Target, a MoaD/ThiS family protein from Planctomycetota: MVFRVLIFGSLAHELSCASIAVDVPDNASVRDVNEALAASHPHKATFFRGARLAVNHSFRSADALLRAGDEIALVELVGGG

Starting nanobody: EVQLQASGGGLVQPGGSLRLSCAASGITDYIYQMSWYRQAPGKQREVVATIIDAGRAIYQDSVEGRFTISRDMAKNTVYLQMNSLKPEDTAVYFCNAVVYGLRRSYYWGQGTQVTVSS

The predicted pose of the binder on its target:
């Protein structure tokens, strides 16, 4: 499955784009998206592994399973929330 | 320097409603994201809702459908309308702002207590 992970703010400015495409297995979890982002951006791997993802406008756990057509957004959170 | 003033907490019965407000002052750059976090006794602080720019709202699973985050861009104020409150919503609520300028900066408001008790 291919997802376009929406990005915002300073990250979108830094990367000069509004989204990052990732390819993950058909039974992928949210964590697999974090790892795919980290793998494609080694200089920011720690950031992407720790980034909070929202699925369909809801903050979801790292173990949540993804379905084709889900909207994924990376939201920069402060203070480990 | 940006300062955040949160208000609107209080004591309510289960099923009740509260509206939290958080006004930002000292603004010199664009506030691109505002959020509400909460911390219950003995728990880690957690995000409740985030609004990006003027309209993209994202919610924690447990509050989706009950809480609404909104923003008044002219007043630089974020609101949290909390409906159908439950005892598990009891916490200190904090607002946060992320400001985009020459560098990314973020600011915290003082907490406001919300208590839901029968």
């Amino acid at each position: 499955m291919v997802f376009r992970v929406l990005i915002f703010g300073s990250l979108a400015h830094e990367l000069s784009c509004a989204s990052i495409a990732v390819d993950v297995p058909d039974n992928a979890s949210v964590r697999d998206v974090n790892e795919a982002l980290a793998a494609s951006h080694p200089h920011k791997a720690t950031f992407f592994r720790g980034a909070r993802l929202a699925v369909n406008h809801s903050f979801r756990s790292a173990d949540a399973l993804l379905r084709a057509g889900d909207e994924i957004a990376l939201v920069e959170l402060v203070g480990g929330g | 320097e940006v300062q955040l003033q949160a208000s609107g907490g209080g004591l309510v019965q289960p099923g009740g409603s509260l509206r939290l407000s958080c006004a930002a002052s000292g603004i010199t750059d664009y506030i691109y994201q505002m959020s509400w976090y909460r911390q219950a006794p003995g728990k880690q602080r957690e995000v409740v809702a985030t609004i990006i720019d003027a309209g993209r709202a994202i919610y924690q699973d447990s509050v989706e459908g009950r809480f609404t985050i909104s923003r008044d861009m002219a007043k630089n104020t974020v609101y949290l309308q909390m409906n159908s409150l439950k005892p598990e919503d009891t916490a200190v609520y904090f607002c946060n702002a992320v400001v985009y300028g020459l560098r990314r900066s973020y600011y915290w408001g003082q907490g406001t207590q919300v208590t839901v008790s029968s």

The target's site includes F8, G9 and helical S10, the stretch from A54 to R60, and the segment from A73 to V78. Each chain is numbered sequentially, without an antibody numbering scheme. Substitutions always refer to the binder. All structures and binding outcomes here are computed, not measured.

In the first round, does Y32H gain or lose predicted affinity relative to the starting design? Neither. In CDR1, histidine keeps tyrosine's contact with target G9 and also reaches target F8, but the added contact brings no clear benefit.

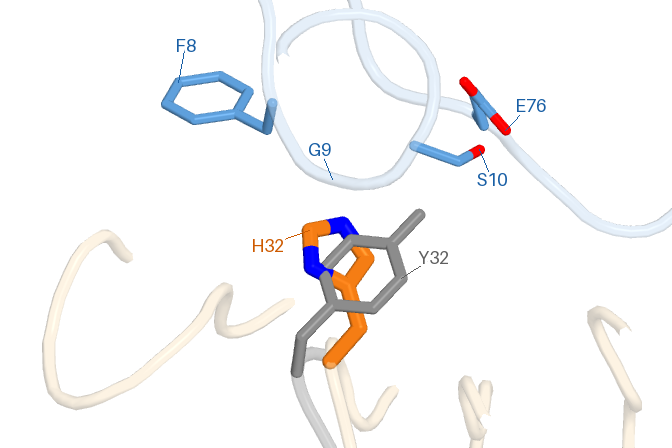
Y32H beside target F8, G9, S10 and E76, with the old side chain gray, the new one orange and target residues blue. The close-ups each come from a single predicted structure, whose polar contacts are dashed; the text counts only contacts that most of the models share.

True or false: Y32L is predicted to outperform the starting design. False, the two tie. Leucine rests against target G9 just as tyrosine does, suggesting that this contact needs no aromatic ring.

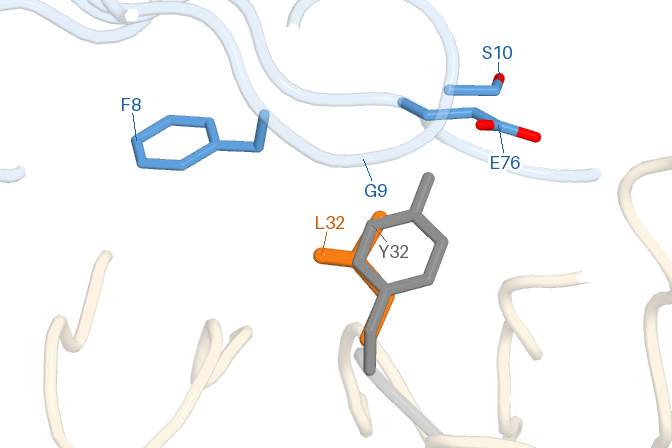
Y32L beside target F8, G9, S10 and E76.

Does R56I make the modelled binder stickier? No, about equally sticky. This CDR2 arginine lies against target F8 and forms a salt bridge with target E71. Isoleucine keeps only the F8 contact, so the charge pair appears dispensable.

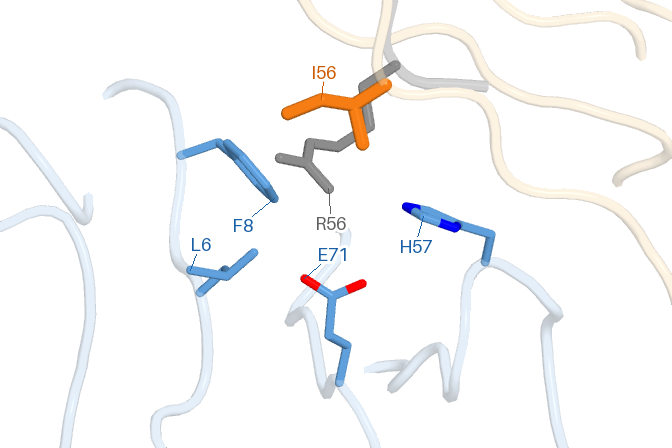
R56I with target L6, F8, H57 and E71.

Does Y106V gain or lose predicted affinity? It loses. Both side chains touch target V78 from CDR3, so the contacts alone do not explain the drop. Perhaps a short, branched valine covers that hydrophobic residue less well than a flat ring.

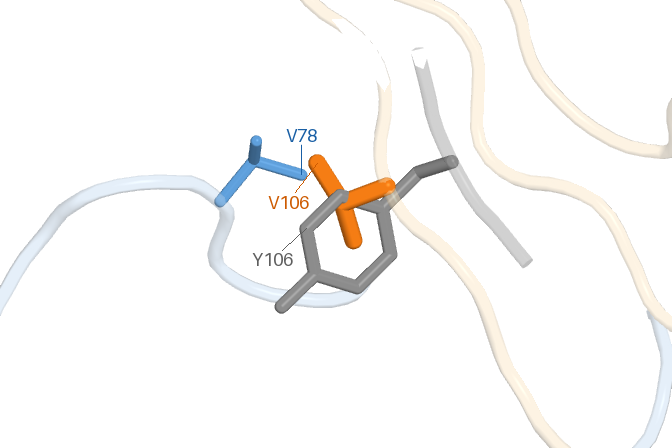
Y106V against target V78.

True or false: R56P should bind better in the model. False, it underperforms. Proline loses the salt bridge to target E71 and only grazes target F8 and H57. Since isoleucine does without that bridge, weaker packing or proline's backbone constraint is the likelier cause.

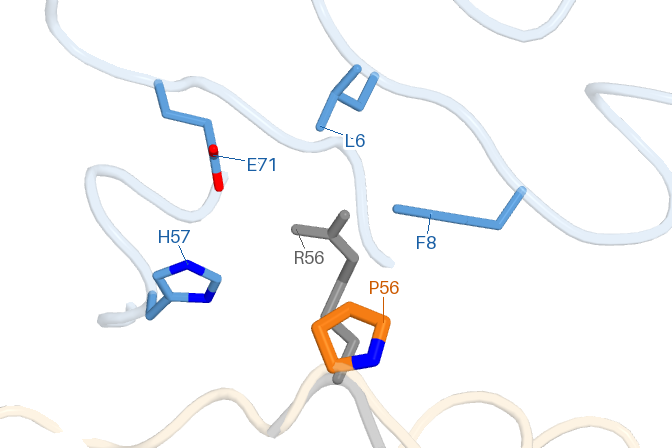
R56P with target L6, F8, H57 and E71.

Is Y32R+R56T+Y59Q+Y106F predicted to be stickier? No, less sticky. The original residues touch target G9, F8, E71, V78 and the stretch from H57 to F59. The variant has no reliable modelled placement, and no single substitution can be blamed.

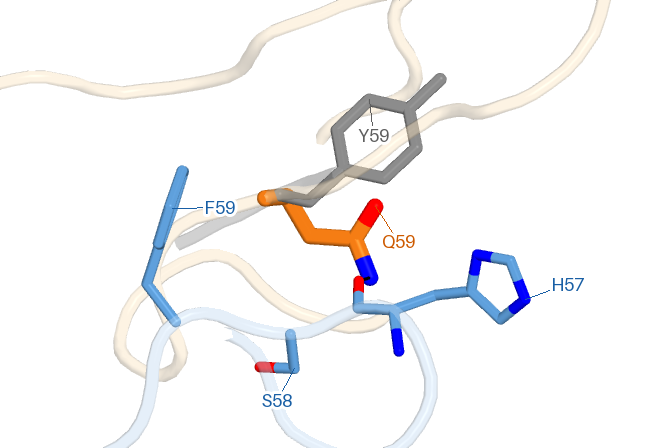
Y59Q with target H57, S58 and F59.

Does Y106H raise or lower predicted affinity? It raises it, and becomes the best design so far. Histidine keeps the contact with target V78 and adds target L77, although binder R104 stops packing against target E76. A compact ring may fit this hydrophobic pair better than either tyrosine or valine.

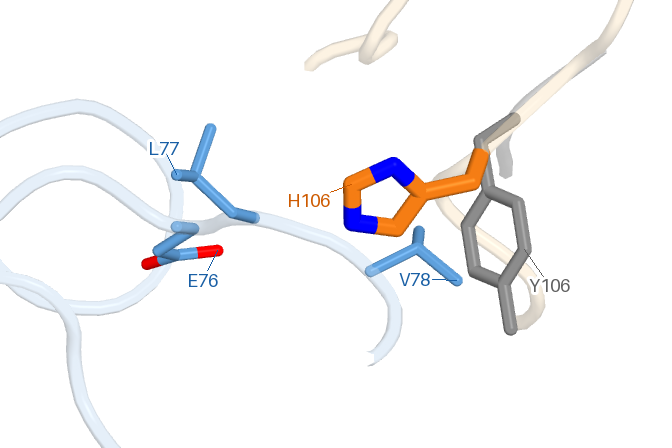
Y106H with target E76, L77 and V78.

True or false: adding Y32D+I58F+V98L improves predicted binding. True, and all three carry forward. In CDR2, phenylalanine keeps isoleucine's contacts with target A54, H57 and F59, gives up target S58, and reaches target F8, A73 and V75, plausibly filling a largely hydrophobic patch. In CDR3, leucine packs against target E76, which valine only brushes.

Aspartate, meanwhile, loses the hydrogen bond that binder Y32 makes to target E76 in the preceding design, and only skims target G9 and S10. The credit belongs to the set.

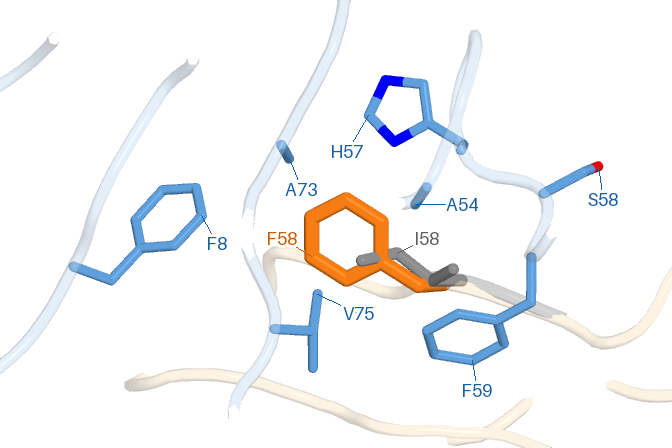
I58F among target F8, A54, H57, S58, F59, A73 and V75.

Does Q33L+R56T+V99I+Y100R make the modelled binder stickier? Yes, and this is now the best design so far. Leucine in CDR1 trades glutamine's hydrogen bond to the backbone of target E76 for packing against that residue. Threonine stays on target F8, and binder position 99 has no steady contact before or after. In CDR3, arginine only grazes target G9 and S10, where tyrosine packs on S10.

Elsewhere, binder Y37 and H106 pick up packing with target V78 and L77 respectively, while binder I52 leaves target V75. These shifts do not clearly explain the gain.

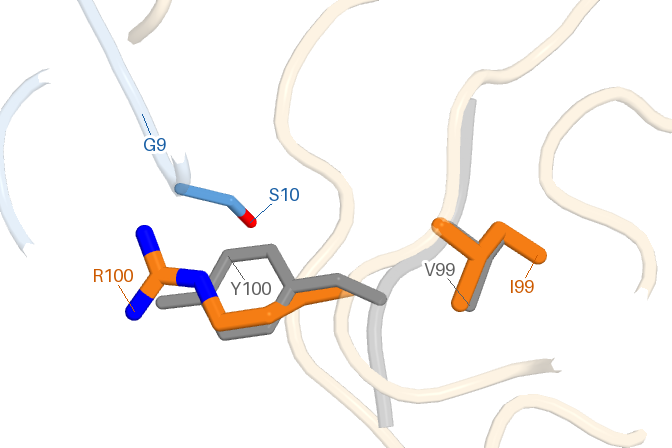
Y100R and V99I with target G9 and S10.

Does I52Y+F58W+L98Y gain or lose predicted affinity? It loses heavily, and no dependable pose emerges. Beforehand, binder I52 sits on target F8, binder F58 fills the neighboring patch and binder L98 lies against target E76. Enlarging all three may overcrowd the interface.

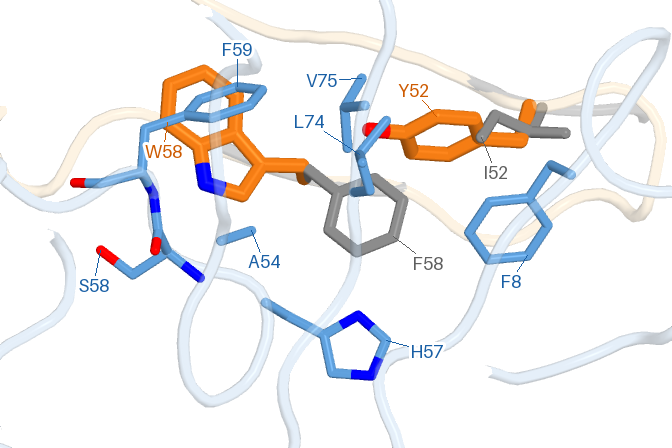
F58W and I52Y overlaid on the earlier design's pose, near target F8, A54, H57, F59 and V75.

True or false: D32N+R100N is expected to beat the best design so far. True, and both are kept. Going into this round, binder D32 hydrogen-bonds to target S10 and its backbone but lies near the like charge of target E76. Asparagine keeps those bonds without the charge, probably easing repulsion. Binder N100 adds a hydrogen bond to target S10, which arginine hardly reaches.

Salt bridges also appear from binder R104 to target E14 and from binder D61 to target R60, so the benefit may be spread across the interface.

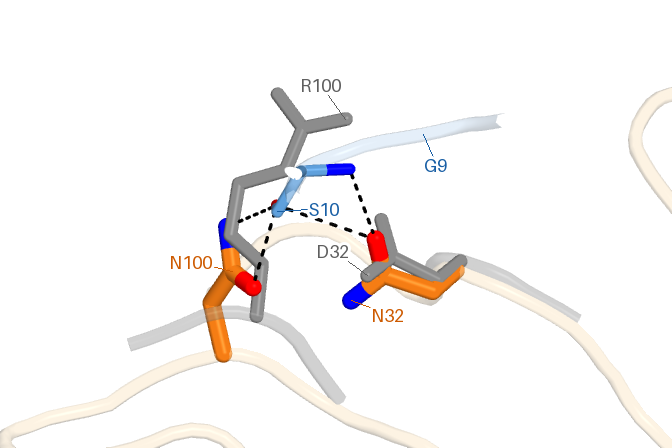
D32N and R100N beside target G9 and S10.

Is T56Y+A57T+F58V stickier in the model? No, about equally sticky, so it is set aside. Tyrosine extends from target F8 to L6, H57, E71 and A73, hydrogen-bonding to E71. Binder position 57 keeps its backbone bond to target H57. Valine picks up target S58 but gives up target F8, A73 and V75, and binder R104 loses its bridge to target E14. Gains and losses may cancel.

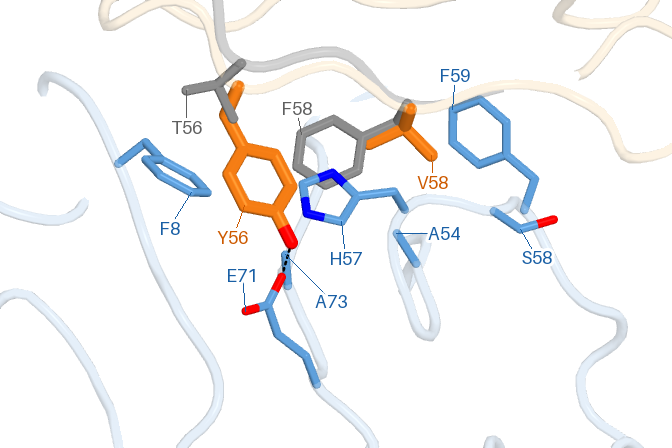
F58V and T56Y with target F8, A54, H57, S58, F59, E71 and A73.

Does S35W+Y59N gain or lose predicted affinity? It loses a great deal, leaving the pose uncertain. Binder S35 in CDR1 just brushes target L77, and tryptophan may not fit there. Binder Y59 pairs backbone to backbone with target H57 and F59. Asparagine could in principle do likewise, so any harm from it may be indirect.

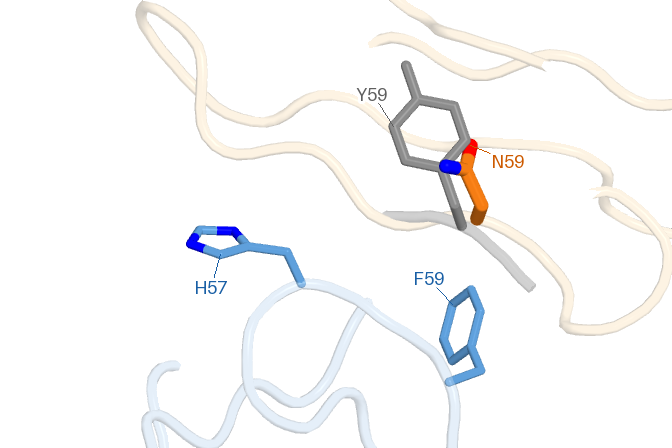
Y59N with target H57 and F59.

True or false: I52R+Y59H+R104A would bind better in the model. False, it falls far behind, with no trustworthy placement. The set puts a charge where isoleucine meets hydrophobic target F8, alters a backbone-pairing residue, and removes arginine's salt bridges to target E14 and E76. Any of these could contribute.

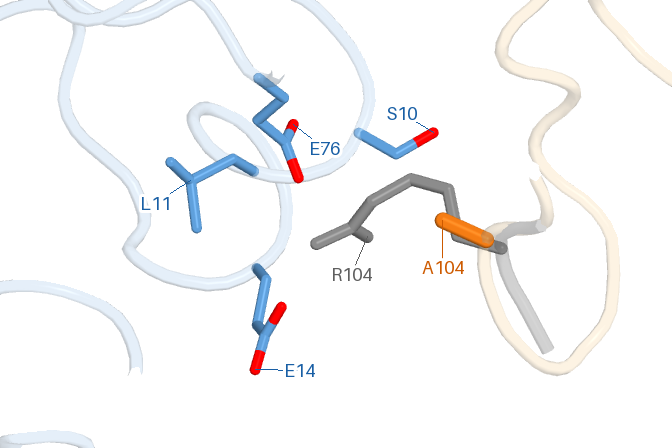
R104A overlaid on the earlier design's pose, with target S10, L11, E14 and E76.

Does L33K+F58L+N100Q make the binder stickier by prediction? No, far less sticky. Lysine might seem suited to target E76, where binder L33 packs, but the variant cannot be placed with confidence. It also removes the ring from the target's hydrophobic patch and lengthens the amide that bonds to target S10. Their separate costs are unknown.

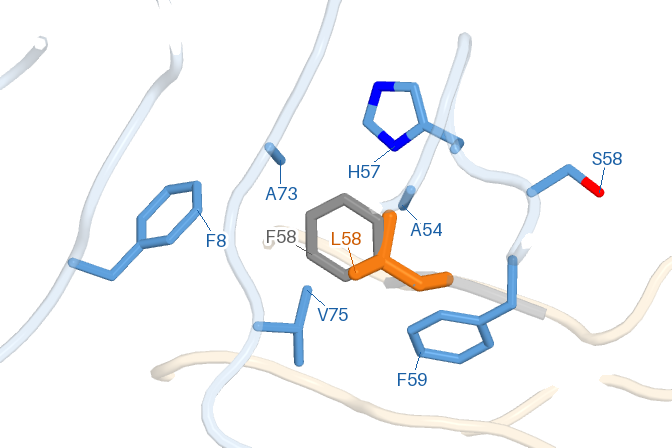
F58L overlaid on the earlier design's pose, among target F8, A54, H57, F59, A73 and V75.

Does N32F gain or lose predicted affinity? It loses sharply. Phenylalanine packs on target F8 and G9 but cannot make asparagine's hydrogen bonds to target S10. Binder N100 loses its bond to that serine too, although binder R104 gains one, and binder L33 and T56 lose their packing. Tyrosine, histidine and leucine tie here in the starting design, so the loss likely reflects a polar network that none of those designs has.

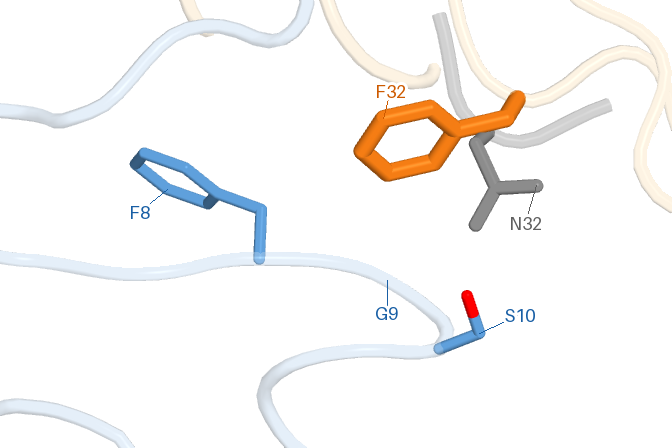
N32F beside target F8, G9 and S10.

The best design overall comes from round eleven and is predicted to bind far better than the start. It carries Y32N+Q33L+R56T+I58F+V98L+V99I+Y100N+Y106H.

Its sequence: EVQLQASGGGLVQPGGSLRLSCAASGITDYINLMSWYRQAPGKQREVVATIIDAGTAFYQDSVEGRFTISRDMAKNTVYLQMNSLKPEDTAVYFCNALINGLRRSHYWGQGTQVTVSS

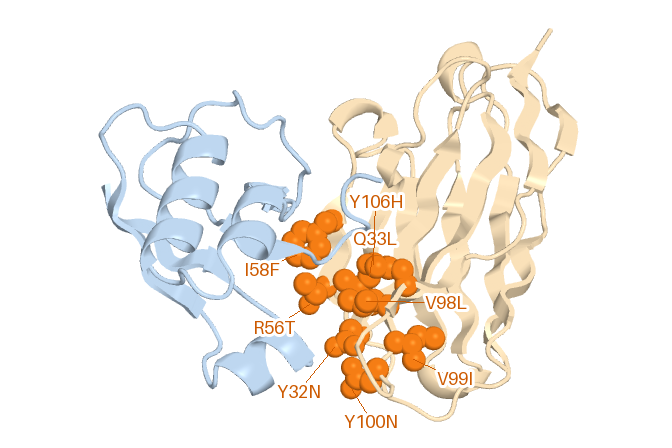
The final complex, with the target pale blue, the binder pale orange and side chains that differ from the start as orange spheres.

For this target, the predictions favor small, neutral hydrogen-bonding side chains at binder positions 32 and 100, facing target S10, and a compact ring at binder 106, over target L77 and V78. The favored design also sets binder F58 and I52 against the hydrophobic surface around target F8, binder L33 and L98 along target E76, and binder R104 between target E14 and E76, though none of these is tested alone. Binder Y59 supplies backbone pairing, and framework residues Y37, V47, D61 and W108 complete the interface. Binder position 56 needs no charge and seems tolerant as long as it packs on target F8.

The predictions disfavor proline at binder 56, valine at 106 and phenylalanine in place of N32. Less certainly, since the evidence comes from combined substitutions, they argue against enlarging several packed residues together, putting a charge at binder 52, or replacing binder Y59.